# Shaping a minibinder against MntR

A phenylalanine sits in a loop of the bacterial transcriptional regulator MntR, just after a tyrosine and an arginine. MntR is the target here, and the binder is a helical miniprotein of 63 residues. All structures and binding effects below come from computation, not measurement.

Target sequence: MRLKEIPLSESHEDYLEIILDLEKTHKVARVKDIAERMGVQPAAVTGALKTLGVKRLIHYAPYRFITLTEKGTRIAREITRRHDILKDFLLRVLQVDAQRAEAAACRMEHAMDAQTIDKLLKFIKFIDNCPRTGSDWVQAFLNYCATDTKNPADCLSCLETCRHQYDGRDRTG

Starting binder: SSAEDEAMKRPPNAEDKEMLESFFRKNFPNASDATKREFERLLEHGTVLELEDLLERLIKADQ

A model of the two together, with the target as the first chain:
Amino acid sequence: MRLKEIPLSESHEDYLEIILDLEKTHKVARVKDIAERMGVQPAAVTGALKTLGVKRLIHYAPYRFITLTEKGTRIAREITRRHDILKDFLLRVLQVDAQRAEAAACRMEHAMDAQTIDKLLKFIKFIDNCPRTGSDWVQAFLNYCATDTKNPADCLSCLETCRHQYDGRDRTG
Amino acid sequence: SSAEDEAMKRPPNAEDKEMLESFFRKNFPNASDATKREFERLLEHGTVLELEDLLERLIKADQ
């Protein structure tokens, strides 16, 4: 069986992400630490590491500790970047609690490509910097979620208030 | 394991040397001259096991 062209699984992407984190915190990754982080037995880790080694994403045999190759590092950094952006979106923009945000980000990072993540990041920056949303966009979103209907008069009133506050800060006296 | 230790009682090949040198430079840029000489000696005349033992001691000392 040839291993070329076998796509990298979500599980293997998780391994790369964890190895990168362990390199940052402990200088090296060890099977015991990887198994703990993955919530699996060391035997399962060893099997995954053999595959990643064949794909030349890690340095594994003959060493007692594991490090990423340059290619493995690039992949791990992209997955980590996706994770961090998704977690920020869920936590800060959608106001999802920390535990749910972490769990969802971990699953979502494998489904999204770099272009989609880039657009999401730009959307977050747009919300953060847009005068229409102001510093109170979180509260405006929570208020929107608390109401079941979008009355056009309520939307117009909100827009007028936001525009007035933005344009007339020096005019109110 | 001791079986893995026995497998590492071999000289480093070119791929091993590249990885170990890169790891050493990245993680121990301020190693003493004596340590640098020991590392270079082991690259030329030692085993993968001896090189990993040295690196493990250096990691432990930094923690």
């Amino acid at each position: 069986m040839r291993l070329k062209e076998i796509p990298l699984s979500e599980s293997h992407e998780d391994y790369l992400e964890i190895i990168l984190d362990l390199e940052k915190t402990h200088k090296v990754a060890r099977v015991k630490d990887i198994a703990e982080r993955m919530g699996v037995q060391p035997a399962a880790v060893t099997g995954a590491l053999k595959t990643l080694g064949v794909k030349r994403l890690i340095h594994y045999a003959p060493y007692r500790f594991i490090t990423l190759t340059e290619k493995g590092t690039r992949i791990a950094r992209e997955i980590t970047r996706r994770h961090d952006i998704l977690k920020d979106f869920l936590l800060r923009v959608l106001q999802v609690d920390a535990q749910r945000a972490e769990a969802a980000a971990c699953r979502m990072e494998h489904a999204m490509d770099a272009q989609t993540i880039d657009k999401l990041l730009k959307f977050i920056k747009f919300i953060d910097n847009c005068p229409r949303t102001g510093s109170d966009w979180v509260q405006a979103f929570l208020n929107y979620c608390a109401t079941d209907t979008k009355n056009p008069a309520d939307c117009l009133s909100c827009l007028e208030t936001c525009r007035h506050q933005y344009d007339g800060r020096d005019r109110t006296g | 394991s001791s079986a893995e230790d026995e497998a590492m009682k071999r000289p480093p090949n070119a791929e091993d040397k590249e990885m170990l040198e890169s790891f050493f430079r990245k993680n121990f840029p301020n190693a003493s001259d004596a340590t640098k000489r020991e590392f270079e000696r082991l690259l030329e005349h030692g085993t993968v096991l001896e090189l990993e033992d040295l690196l493990e001691r250096l990691i432990k000392a930094d923690q």

Each trial makes substitutions in the current lead, the best binder so far, and compares the variant with it. The first lead is the starting binder, which has no reliably predicted position on the target.

## Trial 1

Is there any binding penalty from changing the binder's Arg10 to Tyr, Asp53 to Tyr and Leu55 to Arg?

Result: Yes, a penalty is predicted. Position 10 lies in a loop, and the other two lie in helix 4. Neither design docks convincingly, so contacts cannot explain the loss. The starting binder stays.

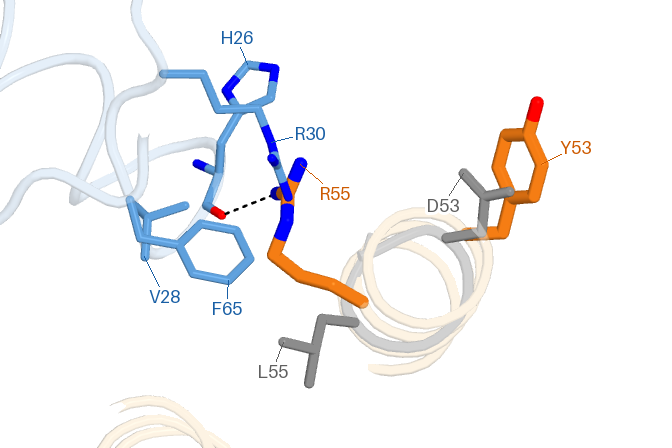
Binder Leu55 to Arg and Asp53 to Tyr, with the old binder overlaid on the new pose, showing old side chains in gray, new ones in orange and target His26, Val28, Arg30 and Phe65 in blue. Throughout, dashed lines are the polar contacts of just the one model drawn; the text follows the consensus of the predictions, so the two can differ.

## Trial 2

Would Asp16 to Pro and Glu52 to Met hurt how the binder sticks to the target?

Result: Yes, the pair is predicted to hurt and is dropped. There is no dependable pose to inspect. Proline lacks a backbone NH and might disturb helix 2, but its effect cannot be separated from that of the methionine in helix 4.

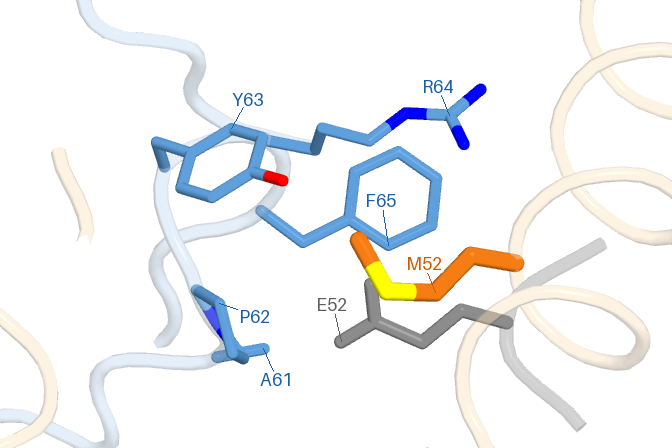
Binder Glu52 to Met, with target Ala61, Pro62, Tyr63, Arg64 and Phe65.

## Trial 3

Is a variant with Asp16 to Ser and Val48 to Ala likely to gain or lose affinity?

Result: Likely neither; predicted affinity holds. Smaller side chains in helices 2 and 4 leave the binder's placement just as uncertain, and neither is kept.

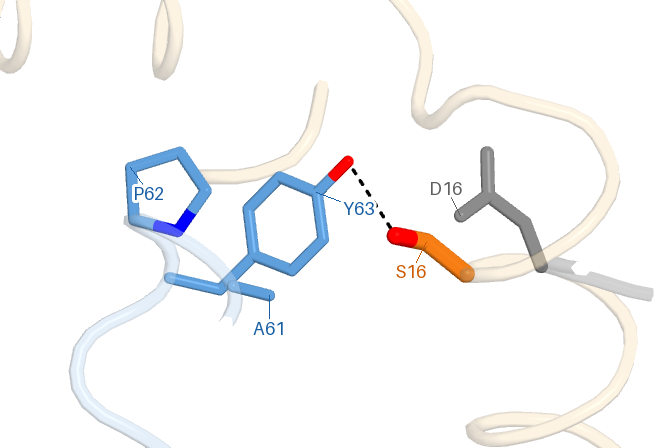
Binder Asp16 to Ser, with target Ala61, Pro62 and Tyr63.

## Trial 4

Do Glu15 to His, Asn27 to Glu and Glu52 to Asp carry a binding penalty?

Result: Yes, modelled binding weakens. These swaps, two in helix 2 and one in helix 4, keep all three positions polar. With no trustworthy pose, the cause is unclear, and the lead is unchanged.

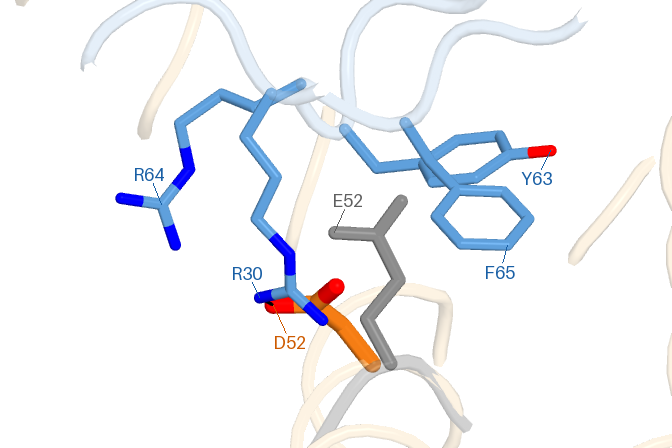
Binder Glu52 to Asp, with the old binder overlaid on the new pose, beside target Arg30, Tyr63, Arg64 and Phe65.

## Trial 5

Would Asp5 to Met, Met8 to Val and Asn27 to Leu weaken the binder's hold?

Result: No, the prediction shows no real effect, although contacts do emerge. In helix 2, Leu27 rests against target Lys27 and Val28 and makes a backbone hydrogen bond with that lysine. In helix 1, Val8 only grazes target Pro62 and Tyr63, and Met5 finds no lasting partner. Visible contacts do not guarantee an improvement, and the variant is set aside.

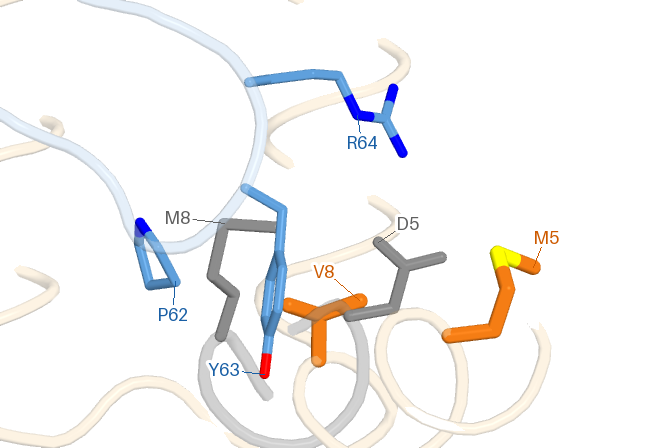
Binder Met8 to Val and Asp5 to Met, with target Pro62, Tyr63 and Arg64.

## Trial 6

Should affinity rise or fall with Phe23 to Tyr, Lys26 to Pro and Glu52 to Phe?

Result: It is expected to fall, so the starting binder stays. Helix 2 gains a hydroxyl and a potentially disruptive proline, while helix 4 gains a ring. The variant has no settled pose, and no single substitution can be blamed.

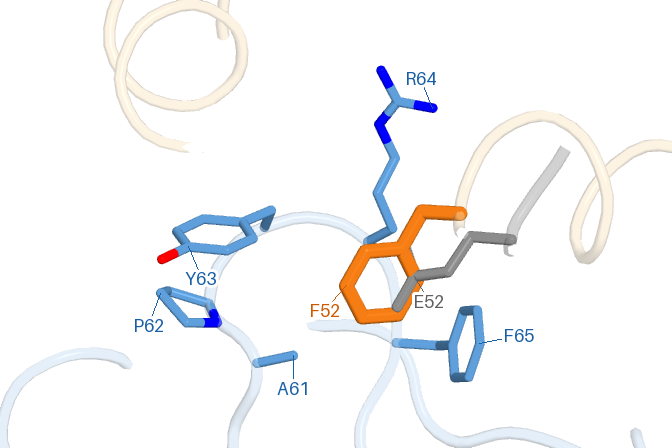
Binder Glu52 to Phe, with target Ala61, Pro62, Tyr63, Arg64 and Phe65.

## Trial 7

Is there a binding cost to Arg10 to Lys, Met19 to Ile and Asn27 to Gly?

Result: None is predicted, and no bonus either. The loop keeps its positive charge, while helix 2 gains a branched side chain and a flexible glycine. Docking remains unresolved, and nothing is carried forward.

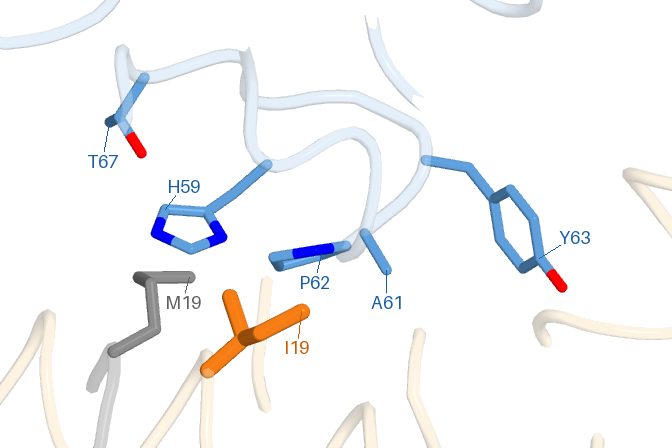
Binder Met19 to Ile, with target His59, Ala61, Pro62, Tyr63 and Thr67.

## Trial 8

Would Glu4 to Asp, Leu49 to Lys and Glu52 to Trp hurt binding?

Result: No, they are predicted to help, and the binder now takes a defined position. Trp52 in helix 4 lies against target Ala61, Arg64 and Phe65, while Asp4 in helix 1 meets target Pro62 and Tyr63. Lys49, also in helix 4, sits near the like charge of target Arg64, which is normally unfavorable.

The broad tryptophan ring plausibly covers this patch well. Met, Asp and Phe at position 52 all appeared in poorer variants, but always with other substitutions, so tryptophan's share is uncertain. All three substitutions enter the current lead.

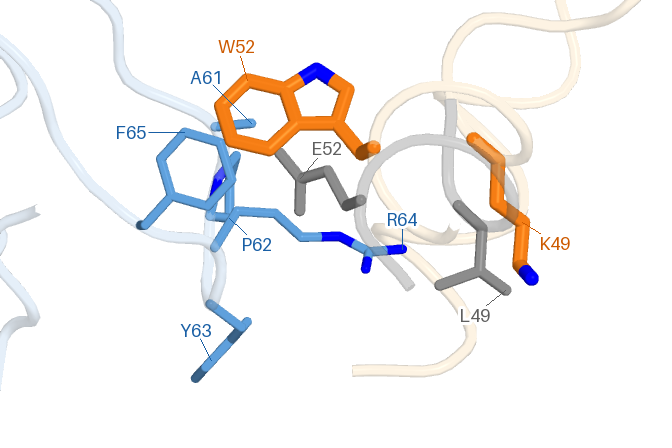
Binder Glu52 to Trp and Leu49 to Lys, with target Ala61, Pro62, Tyr63, Arg64 and Phe65.

## Trial 9

Is affinity likely to be gained or lost with Ser1 to Asp and Glu56 to Arg?

Result: Likely lost, according to the prediction. In the current lead, Ser1 at the chain's tip touches target Tyr63, and Glu56 in helix 4 forms a salt bridge with target Arg30 while leaning on target Phe65. The variant no longer docks reliably and is dropped. Putting one arginine opposite another is a plausible cause, though Asp1 may contribute.

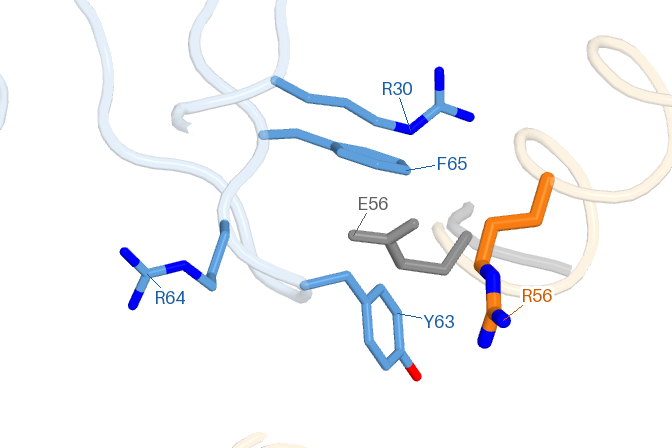
Binder Glu56 to Arg, with target Arg30, Tyr63, Arg64 and Phe65.

## Trial 10

Does Asp4 to Thr bring any binding penalty?

Result: Yes, a predicted penalty. Asp4 in helix 1 lies against target Pro62 and Tyr63, and with threonine the pose becomes uncertain. Lost charge or branching near the backbone might matter, but these contacts do not settle it. Asp4 stays.

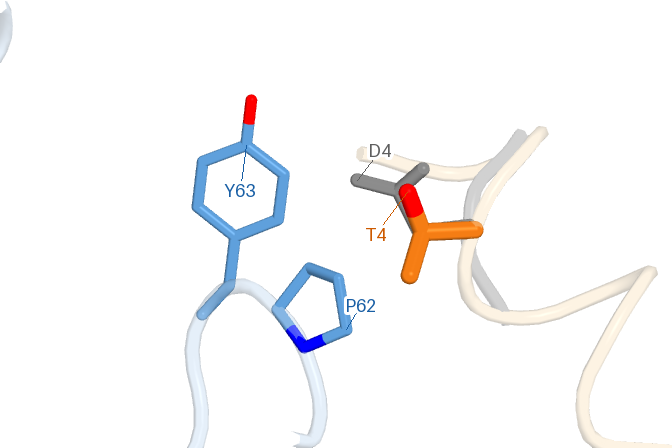
Binder Asp4 to Thr, with target Pro62 and Tyr63.

## Trial 11

Would Ser1 to Gly and Glu15 to Trp loosen the binder's grip?

Result: No, modelled binding improves. Glu15 in helix 2 gives up a salt bridge with target Arg56, and Trp15 spreads across that arginine and target His59 and Thr69. Gly1 only brushes target Tyr63, where serine sat more closely. The ring's wider coverage may outweigh the lost charge pair, though this trial does not isolate it. Both substitutions join the current lead.

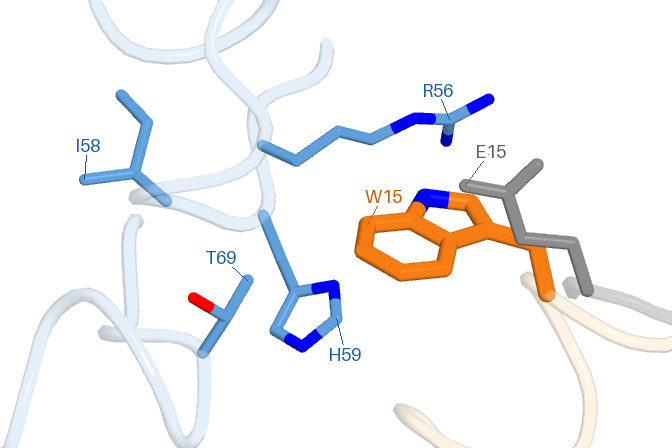
Binder Glu15 to Trp, with target Arg56, Ile58, His59 and Thr69.

## Trial 12

Is the Phe23 to Ser variant likely to gain or lose affinity?

Result: It is predicted to lose a great deal. Phe23 in helix 2 nestles against target Val28, Phe65 and Thr67. Small, polar serine probably cannot fill this largely nonpolar patch, and the defined pose disappears. Phe23 is retained.

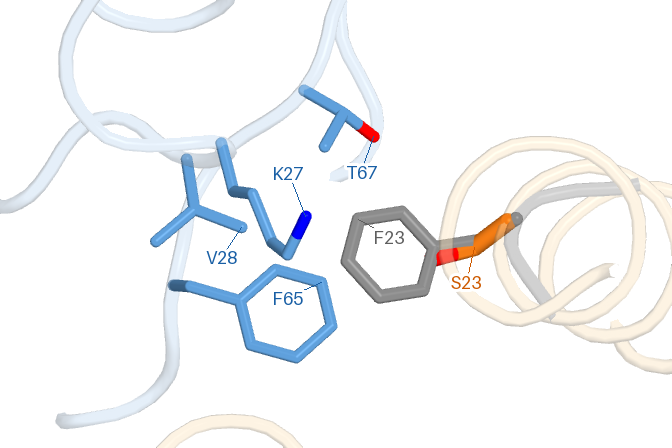
Binder Phe23 to Ser, with the variant overlaid on the earlier pose, beside target Lys27, Val28, Phe65 and Thr67.

## Trial 13

Is there any binding penalty from Met19 to Phe?

Result: None; it brings a large predicted bonus. Met19 in helix 2 contacts target His59, whereas Phe19 reaches both His59 and Phe65. Elsewhere, binder Trp52 adds contacts with target His59 and Tyr60, and binder Glu56 with target Arg64.

A flat, rigid ring probably fits between the target's rings better than flexible methionine. Isoleucine brought no gain here, though with other substitutions and in an undocked binder. Phe19 enters the current lead.

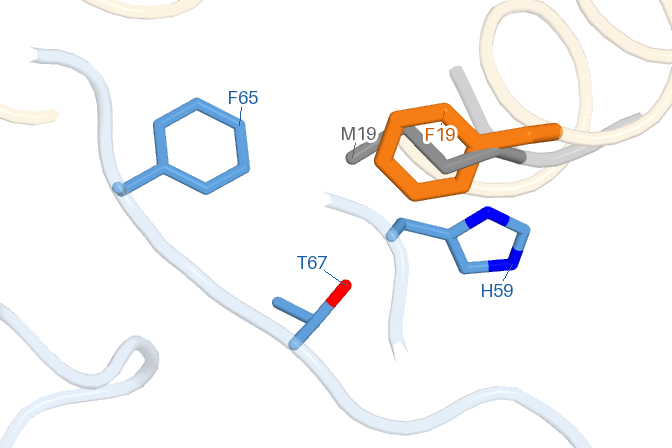
Binder Met19 to Phe, with target His59, Phe65 and Thr67.

## Trial 14

Would Trp15 to Glu hurt how the binder sticks?

Result: Yes, it is predicted to hurt badly. Restoring glutamate in helix 2 removes the ring that covers target Arg56, His59 and Thr69, and no reliable pose remains. This single substitution supports the inference that broad packing serves better here than a salt bridge. Trp15 stays.

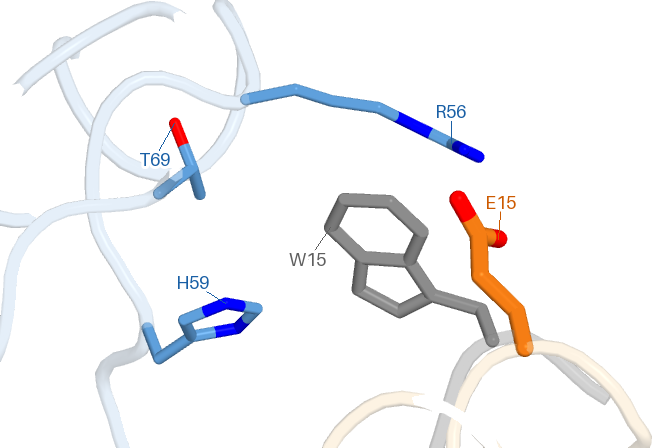
Binder Trp15 to Glu, with the variant overlaid on the earlier pose, beside target Arg56, His59 and Thr69.

## Trial 15

Should Asp4 to Met and Glu56 to Ser raise or lower affinity?

Result: They are expected to lower it sharply. In the current lead, Asp4 touches target Pro62. Glu56 pairs with target Arg30, lies against target Arg64 and Phe65, and hydrogen bonds to the Phe65 backbone. Serine is short and uncharged, so it probably cannot do all this. Both positions have changed in poorer variants before, and either could account for the loss of a clear pose. The variant is dropped.

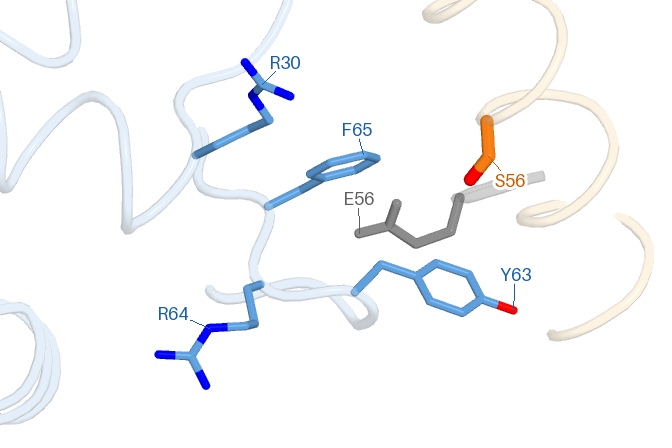
Binder Glu56 to Ser, with target Arg30, Tyr63, Arg64 and Phe65.

## Trial 16

Do Asn13 to Thr and Leu20 to Phe carry a binding penalty?

Result: No, they give a predicted bonus, and both are kept. Neither position 13, in a loop, nor position 20, in helix 2, touches the target consistently before or after. Binder Met8 even loses contact with target Ala61 and Arg64, as does binder Trp52 with target His59. The contacts do not explain the gain, which might arise within the binder's own fold.

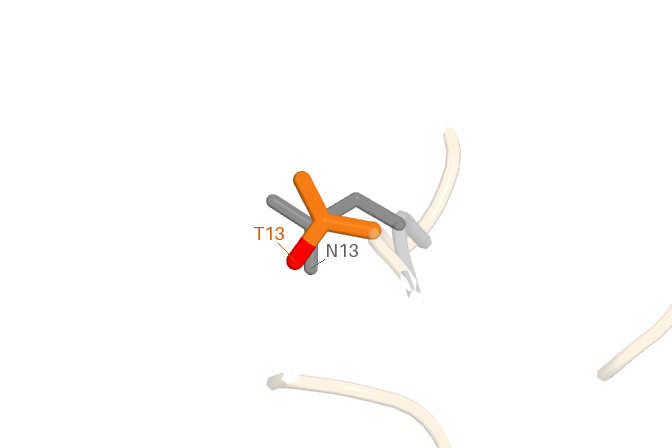
Binder Asn13 to Thr, with no target residue close enough to be drawn.

## What MntR asks of a binder

The best design is the variant from trial 16, which combines the substitutions of trials 8, 11, 13 and 16. It is predicted to bind far better than the starting binder, with a confidently modelled interface.

Final binder: GSADDEAMKRPPTAWDKEFFESFFRKNFPNASDATKREFERLLEHGTVKELWDLLERLIKADQ

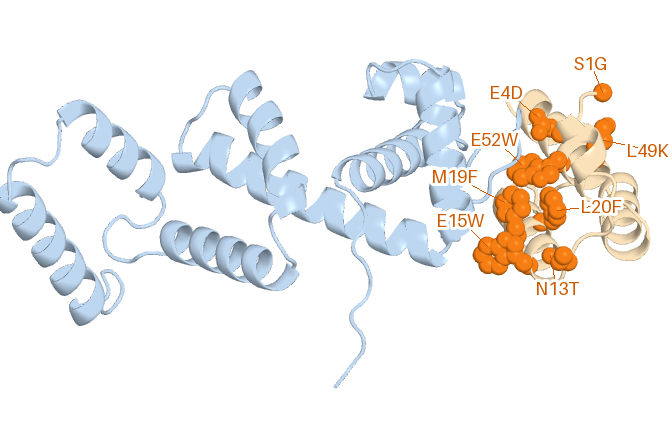
The whole final complex, with the target in pale blue, the binder in pale orange and side chains that differ from the start as orange spheres.

The predictions favor large aromatic side chains along binder helix 2: Trp15 over target Arg56, His59 and Thr69, Phe19 against target His59 and Phe65, and Phe23 against target Val28, Phe65 and Thr67. Single substitutions support all three. From helix 4, Trp52, Leu55 and Ile59 add nonpolar packing around target Phe65, though their individual worth is untested.

Around this core, the model places acidic residues opposite the target's positive charges. Binder Glu56 pairs with target Arg30, binder Asp5 and Asp53 with target Arg64, and binder Asp62 with target Lys27. Binder Gln63 adds a hydrogen bond to the backbone of target His26, and Asp is favored over Thr at binder position 4, beside target Pro62.

The predictions argue against trading the binder's Trp15 or Phe23 for smaller polar residues and, less directly, against removing or reversing the charge of its Glu56. Binder Lys49 remains near target Arg64, but it arrived with other substitutions and is no evidence that like charges help.